The target is the PABC domain of human polyadenylate-binding protein 3.

Target sequence: QETLTASRLASAPPQKQKQMLGERLFPLIQAMHPTLAGKITGMLLEIDNSELLYMLESPESLRSKVDEAVAVLQAHQA

Starting antibody Fv, numbered sequentially along each chain: VH: QVQLQESGPGLVKPSQTLSLTCSFSGFSLSDTRITAGWIRQPSGKGLEWLAHIDSKDNKDYNPSLKSRLTISKDTSKNQVSLKITSVTAADTAVYFCARNSGLFLSIDSWGQGTLVTVSS VL: DIQMTQSTSSLSASVGDRVTITCRASQSILLFLNWYQQKPGKAVKLLIYWAKRLESGVPSRFSGSGSGTDYTLTISSLQQEDFATYFCQQNDDIPYTFGQGTKLEIK

Backbone model:
């Protein structure tokens, strides 16, 4: 629940950085899409870490990327 | 430290119901991120995913076996159970219980497995 | 069902070798791919999740790559303890199917 800063993220081993971002993104995404949250989070983690940090503090940025991911998932699973 | 321990009957006769229990320690099944499940491996063969159950009691089953499978959990005992009805020799396998990360649905902890043999 | 194919069932290699194990899905799985290590007498161990993320505690000589239908696990410098059977698994759609495994043996 602590705010994730760029310096805290960069101090972690690279393999942990995406996990740290995912743990913070997941509940925000789950509030939008309860059943797809895990898949959406995984897809969004392809985005650069600096942009992900921005999305954690910008609801409109996050919503826009989540909508894009949902469209891809719907086309994939159709 | 996370530990998963399967308990099963060892030997089951054809047409009977196979019942398995997995006891977890080092974490709680009430954790909202945890999904628990079952995998099996027939001797000398590949792994087969059977079922899982999440913190909200949502369940998914392998469709080819769904009519015969029941997964359940008892959060107070920190246990997950699997039943397979109408067993045949094809159900002979090592059965593993599994803990999934809800974030990526990867199996981050496995039990050592318990052998169940279906034989007359 | 999504079929997962590991084209090599057995592979011989020496300590220090670079080893690559491949896995192909019957349809695109959008990086929902995990790699596991199985040794006799030990619990199965998660190595790589989401195609390329290294699980905590797994040595950095292991890496994963790929996209779409084609995925690889690489061991950059094989160690004695790496002789095991390796399975890929997709978790895009149920049933979450596994490849048949690749057994890595000492040459």
């Amino acid at each position: 629940q602590e705010t994730l800063t760029a310096s805290r993220l960069a101090s972690a081993p690279p393999q942990k950085q995406k996990q740290m971002l995912g743990e913070r993104l997941f509940p925000l995404i789950q509030a939008m899409h309860p059943t797809l949250a895990g898949k959406i989070t995984g897809m969004l983690l392809e985005i650069d870490n600096s942009e992900l940090l921005y999305m954690l503090e910008s609801p409109e940025s996050l919503r826009s990327k989540v909508d894009e991911a949902v469209a891809v998932l719907q086309a994939h699973q159709a | 430290q996370v530990q998963l321990q399967e308990s099963g009957p060892g030997l089951v006769k054809p047409s009977q119901t196979l019942s398995l229990t997995c006891s977890f320690s080092g974490f709680s099944l009430s954790d909202t991120r945890i999904t628990a499940g079952w995998i099996r491996q027939p001797s000398g063969k590949g792994l087969e995913w059977l079922a899982h159950i999440d913190s909200k009691d949502n369940k998914d089953y392998n469709p080819s076996l769904k009519s015969r499978l029941t997964i359940s959990k008892d959060t107070s005992k920190n246990q997950v159970s699997l039943k397979i009805t109408s067993v045949t020799a094809a159900d002979t396998a090592v059965y593993f219980c599994a803990r999934n990360s809800g974030l990526f649905l990867s199996i981050d902890s496995w039990g050592q497995g318990t052998l169940v043999t279906v034989s007359s | 069902d999504i079929q997962m194919t590991q084209s090599t069932s057995s592979l011989s290699a020496s300590v220090g070798d670079r080893v690559t194990i491949t896995c192909r899905a019957s349809q695109s799985i959008l990086l929902f791919l995990n790699w596991y290590q199985q040794k006799p007498g030990k619990a199965v161990k998660l190595l790589i999740y989401w195609a390329k993320r290294l699980e905590s505690g797994v040595p950095s000589r292991f890496s994963g790559s790929g996209s779409g239908t084609d995925y690889t696990l690489t061991i950059s410098s094989l160690q004695q303890e790496d002789f095991a059977t390796y399975f890929c698994q997709q978790n895009d759609d149920i049933p979450y199917t596994f490849g048949q495994g690749t057994k890595l043996e000492i040459k």

All structures and binding effects here are computed predictions, not experimental findings.

Is the binder improved by heavy-chain L to W at position 103, with light-chain L to N at position 30 and W to S at position 50? It appears not; predicted binding worsens. Neither design has a reliable pose, so contacts cannot explain why. The starting design remains the parent, the best so far.

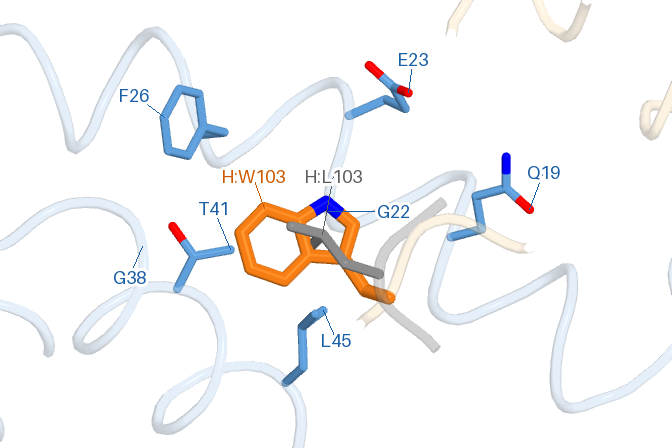
Heavy-chain L to W at position 103 near target G22, E23 and F26, with the parent overlaid on the variant's pose (old side chain gray, new orange, target blue). These views use one predicted model apiece and draw its polar contacts as dashes; the discussion ignores those that don't recur across predictions.

Does heavy-chain G to M at position 102 help, alongside light-chain L to N at position 30 and W to Y at position 50? No, this variant is predicted to bind worse. Its placement is also uncertain, and no single edit can be blamed.

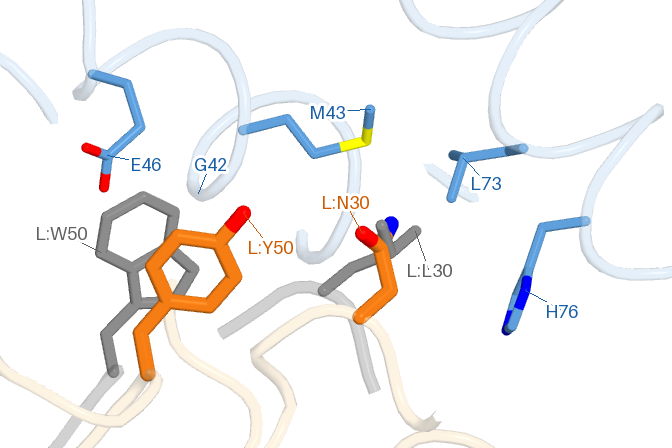
Light-chain W to Y at position 50 and L to N at position 30, with target M43, E46 and H76.

With only heavy-chain G to L at position 102, does the binder hold on any differently? Yes, its predicted hold is far better. A credible pose emerges, with this CDR-H3 leucine just grazing target F26 and G38. Such light contact hardly explains the gain, so replacing flexible glycine may also steady the loop. This variant becomes the parent.

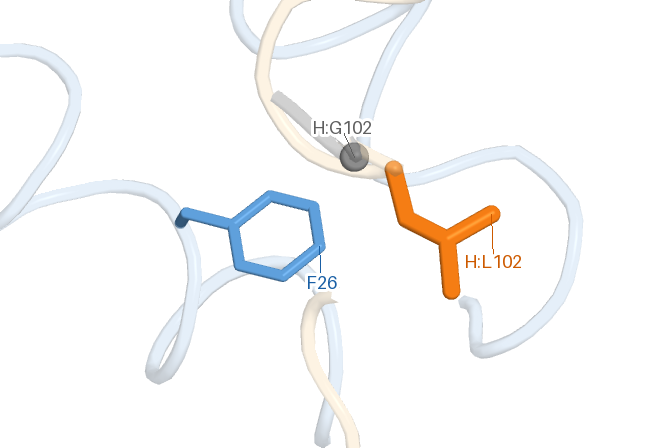
Heavy-chain G to L at position 102, beside target F26.

Is heavy-chain L to V at position 103 a favourable edit? Yes, predicted binding improves, and the edit is kept. Valine gives up leucine's contact with target T41 but still rests against G22, E23 and F26. Meanwhile, heavy-chain F104 settles onto target G22 and E23, and heavy-chain R33 gains a salt bridge to that glutamate. The shorter side chain may let its neighbours sit closer to the helix.

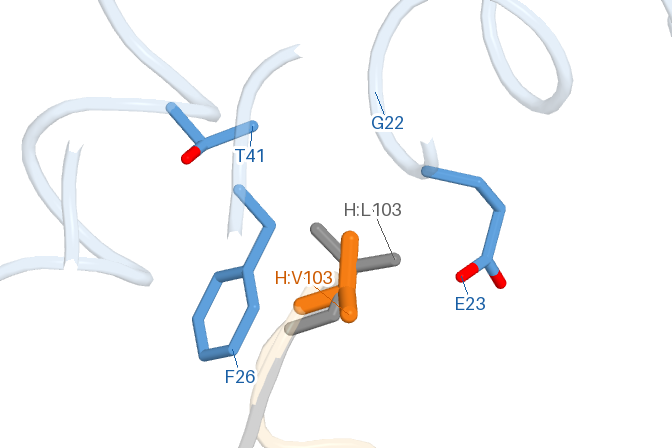
Heavy-chain L to V at position 103, with target G22, E23, F26 and T41.

Does heavy-chain N to D at position 58 give the target a stronger partner? No, a roughly equivalent one in the prediction, so the parent stays. Neither residue at this CDR-H2 position keeps in touch with the target. A new contact between light-chain Y49 and target Q19 brings no evident benefit.

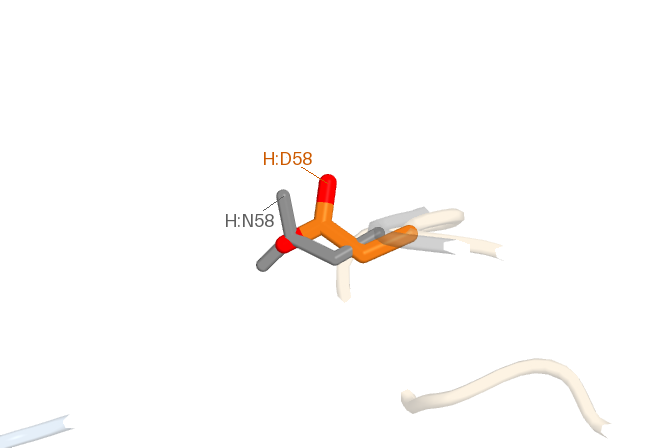
Heavy-chain N to D at position 58, with no target residue close enough to draw.

Is the binder improved by heavy-chain V to D at position 103? It appears not; predicted binding is far worse. Aspartate retains contact with target F26 but leaves G22 and E23. Heavy-chain R33 still touches target E23 but loses its salt bridge, and light-chain W50 shifts from target M43 and E46 to T41. A negative charge probably fits badly between an aromatic ring and a glutamate.

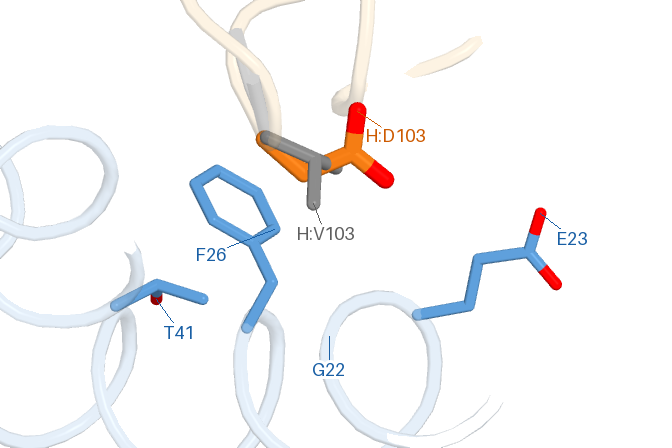
Heavy-chain V to D at position 103, with target G22, E23, F26 and T41.

Does heavy-chain K to D at position 56 make for a better binder? No, computed binding stays about the same, and the edit is dropped. This CDR-H2 position has no lasting target contact before or after, which likely explains why even a charge reversal matters so little.

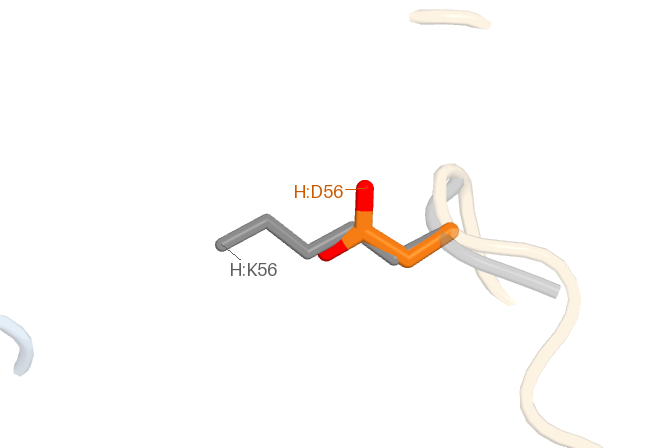
Heavy-chain K to D at position 56, with no target residue within drawing range.

If we swap in heavy-chain L to Q at position 105, does the hold change? Yes, the modelled hold weakens. Leucine lies against target G38 and K39, whereas glutamine keeps only G38. A nonpolar side chain may better suit the exposed surface at glycine and the hydrocarbon stem of lysine.

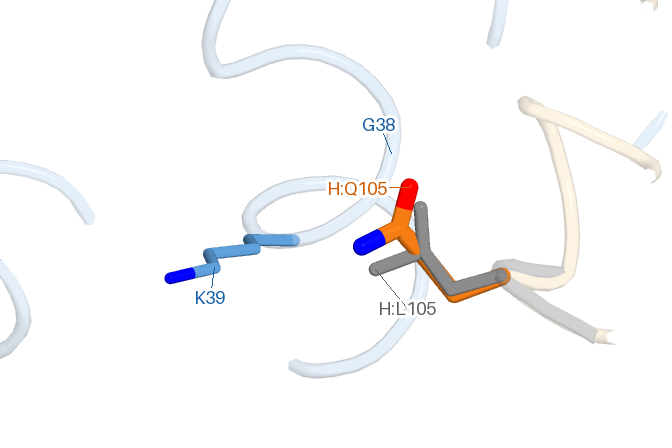
Heavy-chain L to Q at position 105, with target G38 and K39.

Is heavy-chain L to K at position 102 favourable? No, it is predicted to be slightly unfavourable. Lysine still leans on target F26, perhaps because its long carbon chain partly mimics leucine. However, heavy-chain V103 loses touch with target E23, and light-chain E55 loses its hydrogen bond to target Q19.

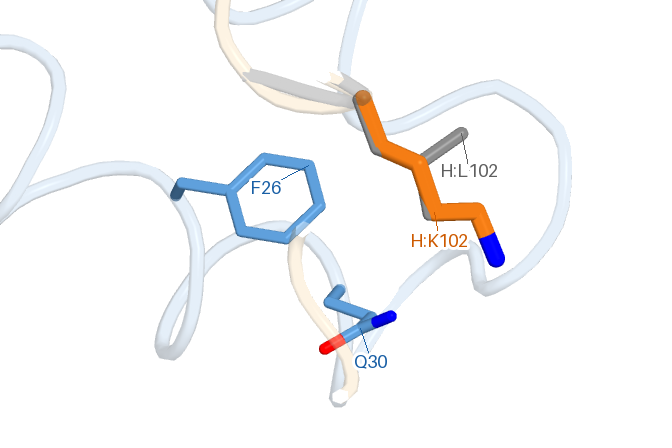
Heavy-chain L to K at position 102, with target F26 and Q30.

Do the light-chain edits S to T at position 28, L to Y at position 30 and D to T at position 92 make a stronger partner? No, a far weaker one is predicted. In CDR-L3, T92 still hydrogen-bonds to target K39, but lacks aspartate's salt bridge to it and its contacts with target H76. Light-chain Y30 preserves packing against that histidine and adds a hydrogen bond to its backbone, while position 28 loses a faint touch there. Light-chain W50 also lets go of target M43 and E46. The missing charge is a plausible cause, though no variant isolates it.

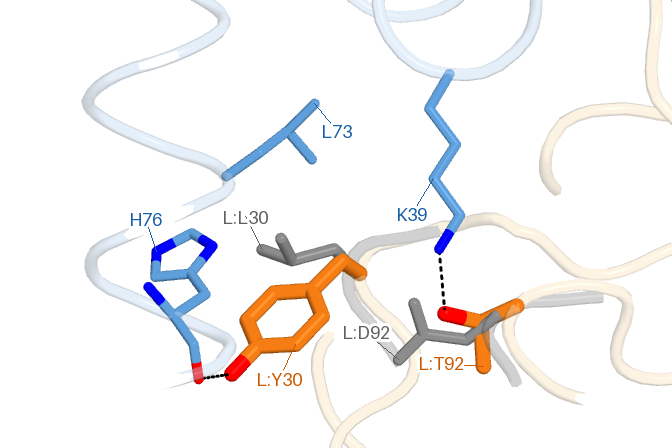
Light-chain D to T at position 92 and L to Y at position 30, with target K39, L73 and H76.

Is the binder improved by heavy-chain L to H at position 102, plus light-chain F to W at position 32 and W to D at position 50? It appears not; predicted binding falls sharply. Histidine still meets target F26, and light-chain W32 keeps target K39 and L73 while adding M43. But light-chain D50 only brushes target G42, where tryptophan covered G42 and M43 and hydrogen-bonded to E46. Trading that broad ring for a small acid may be the costliest of these edits.

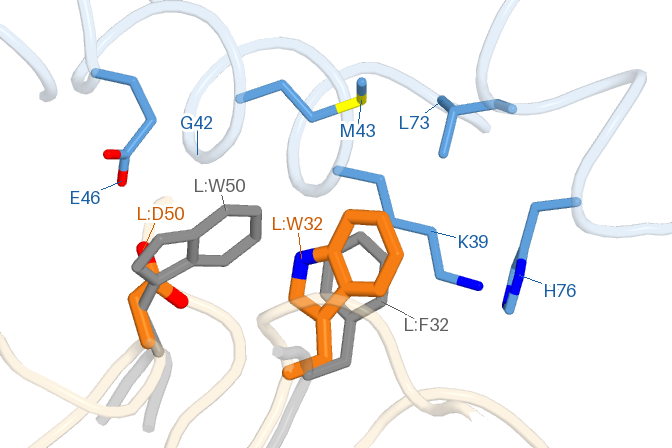
Light-chain F to W at position 32 and W to D at position 50, with target K39, G42, M43, E46 and L73.

Does light-chain R to W at position 53 help? No, predicted binding is about the same, and arginine stays. In this CDR-L2 position, arginine hydrogen-bonds to the target's G42 backbone, touches L45 and forms a salt bridge with E46. Tryptophan instead rests on target K18. Other residues may compensate: heavy-chain F104 reaches target L45, and light-chain W50 takes over the backbone bond.

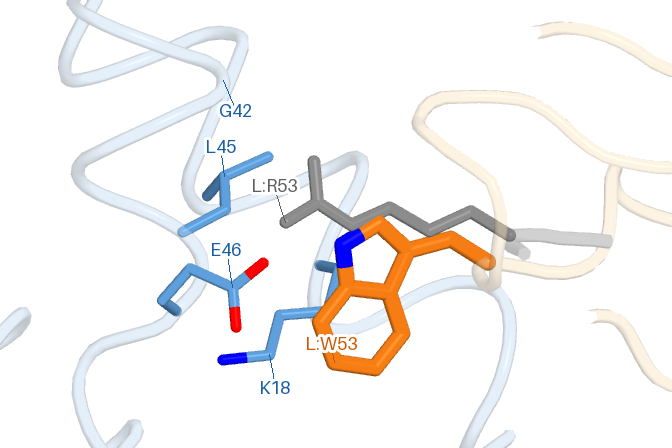
Light-chain R to W at position 53, with target K18, G42, L45 and E46.

Does the hold change with heavy-chain L to Y at position 102 and V to K at position 103, plus light-chain R to K at position 53? Yes, it is predicted to be far weaker. The variant has no dependable pose, so its contacts cannot be read. Extra bulk and charge may disrupt the parent's packing around target F26, but the edits cannot be judged separately.

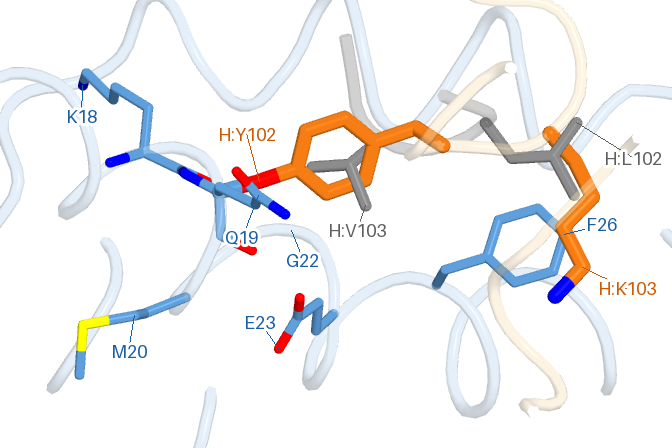
Heavy-chain L to Y at position 102 and V to K at position 103 near target G22, E23 and F26, with the parent overlaid on the variant's pose.

Is heavy-chain T to A at position 35 favourable together with light-chain L to K at position 31 and E to Q at position 55? Yes, slightly, in the prediction, and all are kept. Heavy-chain position 35 has no steady contact either way. Light-chain K31 just reaches target E46, where leucine made no lasting contact, and light-chain Q55 trades a hydrogen bond to target Q19 for a glancing touch on Q15. Added positive charge near target E46 might help, but these contacts do not clearly explain the gain.

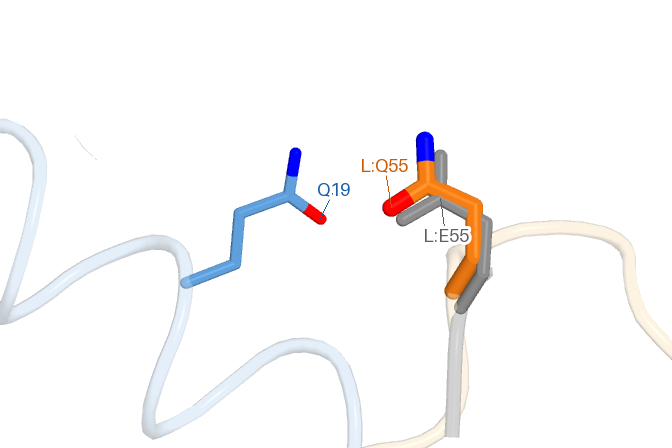
Light-chain E to Q at position 55, beside target Q19.

The best design overall carries heavy-chain A35, L102 and V103 with light-chain K31 and Q55. It has a confidently modelled interface and is predicted to bind far better than the start.

Final sequence: VH: QVQLQESGPGLVKPSQTLSLTCSFSGFSLSDTRIAAGWIRQPSGKGLEWLAHIDSKDNKDYNPSLKSRLTISKDTSKNQVSLKITSVTAADTAVYFCARNSLVFLSIDSWGQGTLVTVSS VL: DIQMTQSTSSLSASVGDRVTITCRASQSILKFLNWYQQKPGKAVKLLIYWAKRLQSGVPSRFSGSGSGTDYTLTISSLQQEDFATYFCQQNDDIPYTFGQGTKLEIK

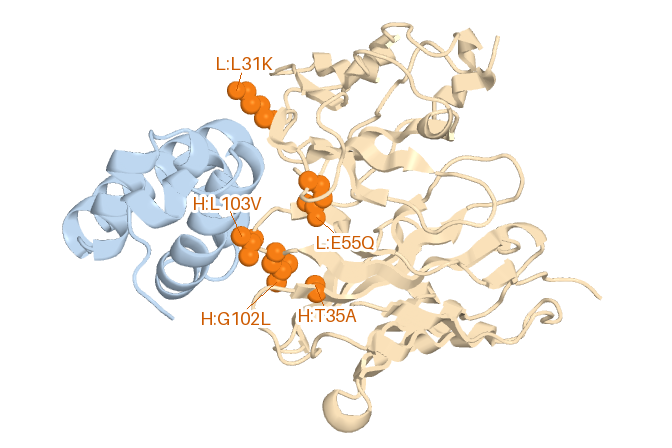
The final complex, with the target pale blue, the binder pale orange and the edited side chains as orange spheres.

For this target, the predictions favour a nonpolar heavy-chain CDR-H3: L102 against target F26, compact V103 and aromatic F104 over target G22 and E23, and L105 against target G38 and K39. Leucine at 102 and valine at 103 have the clearest individual support. Light-chain aromatics extend that surface, with F32 on target K39 and L73, and W50 on target G42 and M43.

Complementary charges surround this packing. Heavy-chain R33 pairs with target E23, light-chain D92 with target K39, and light-chain K52 and R53 with target E46, although position 53 also tolerates tryptophan.

On the heavy chain, the predictions argue against glycine at 102 (and, mildly, lysine), aspartate at 103 and glutamine at 105, while acids at 56 or 58 offer little. Light-chain W50 and D92 look worth preserving, though that evidence comes only from combined edits.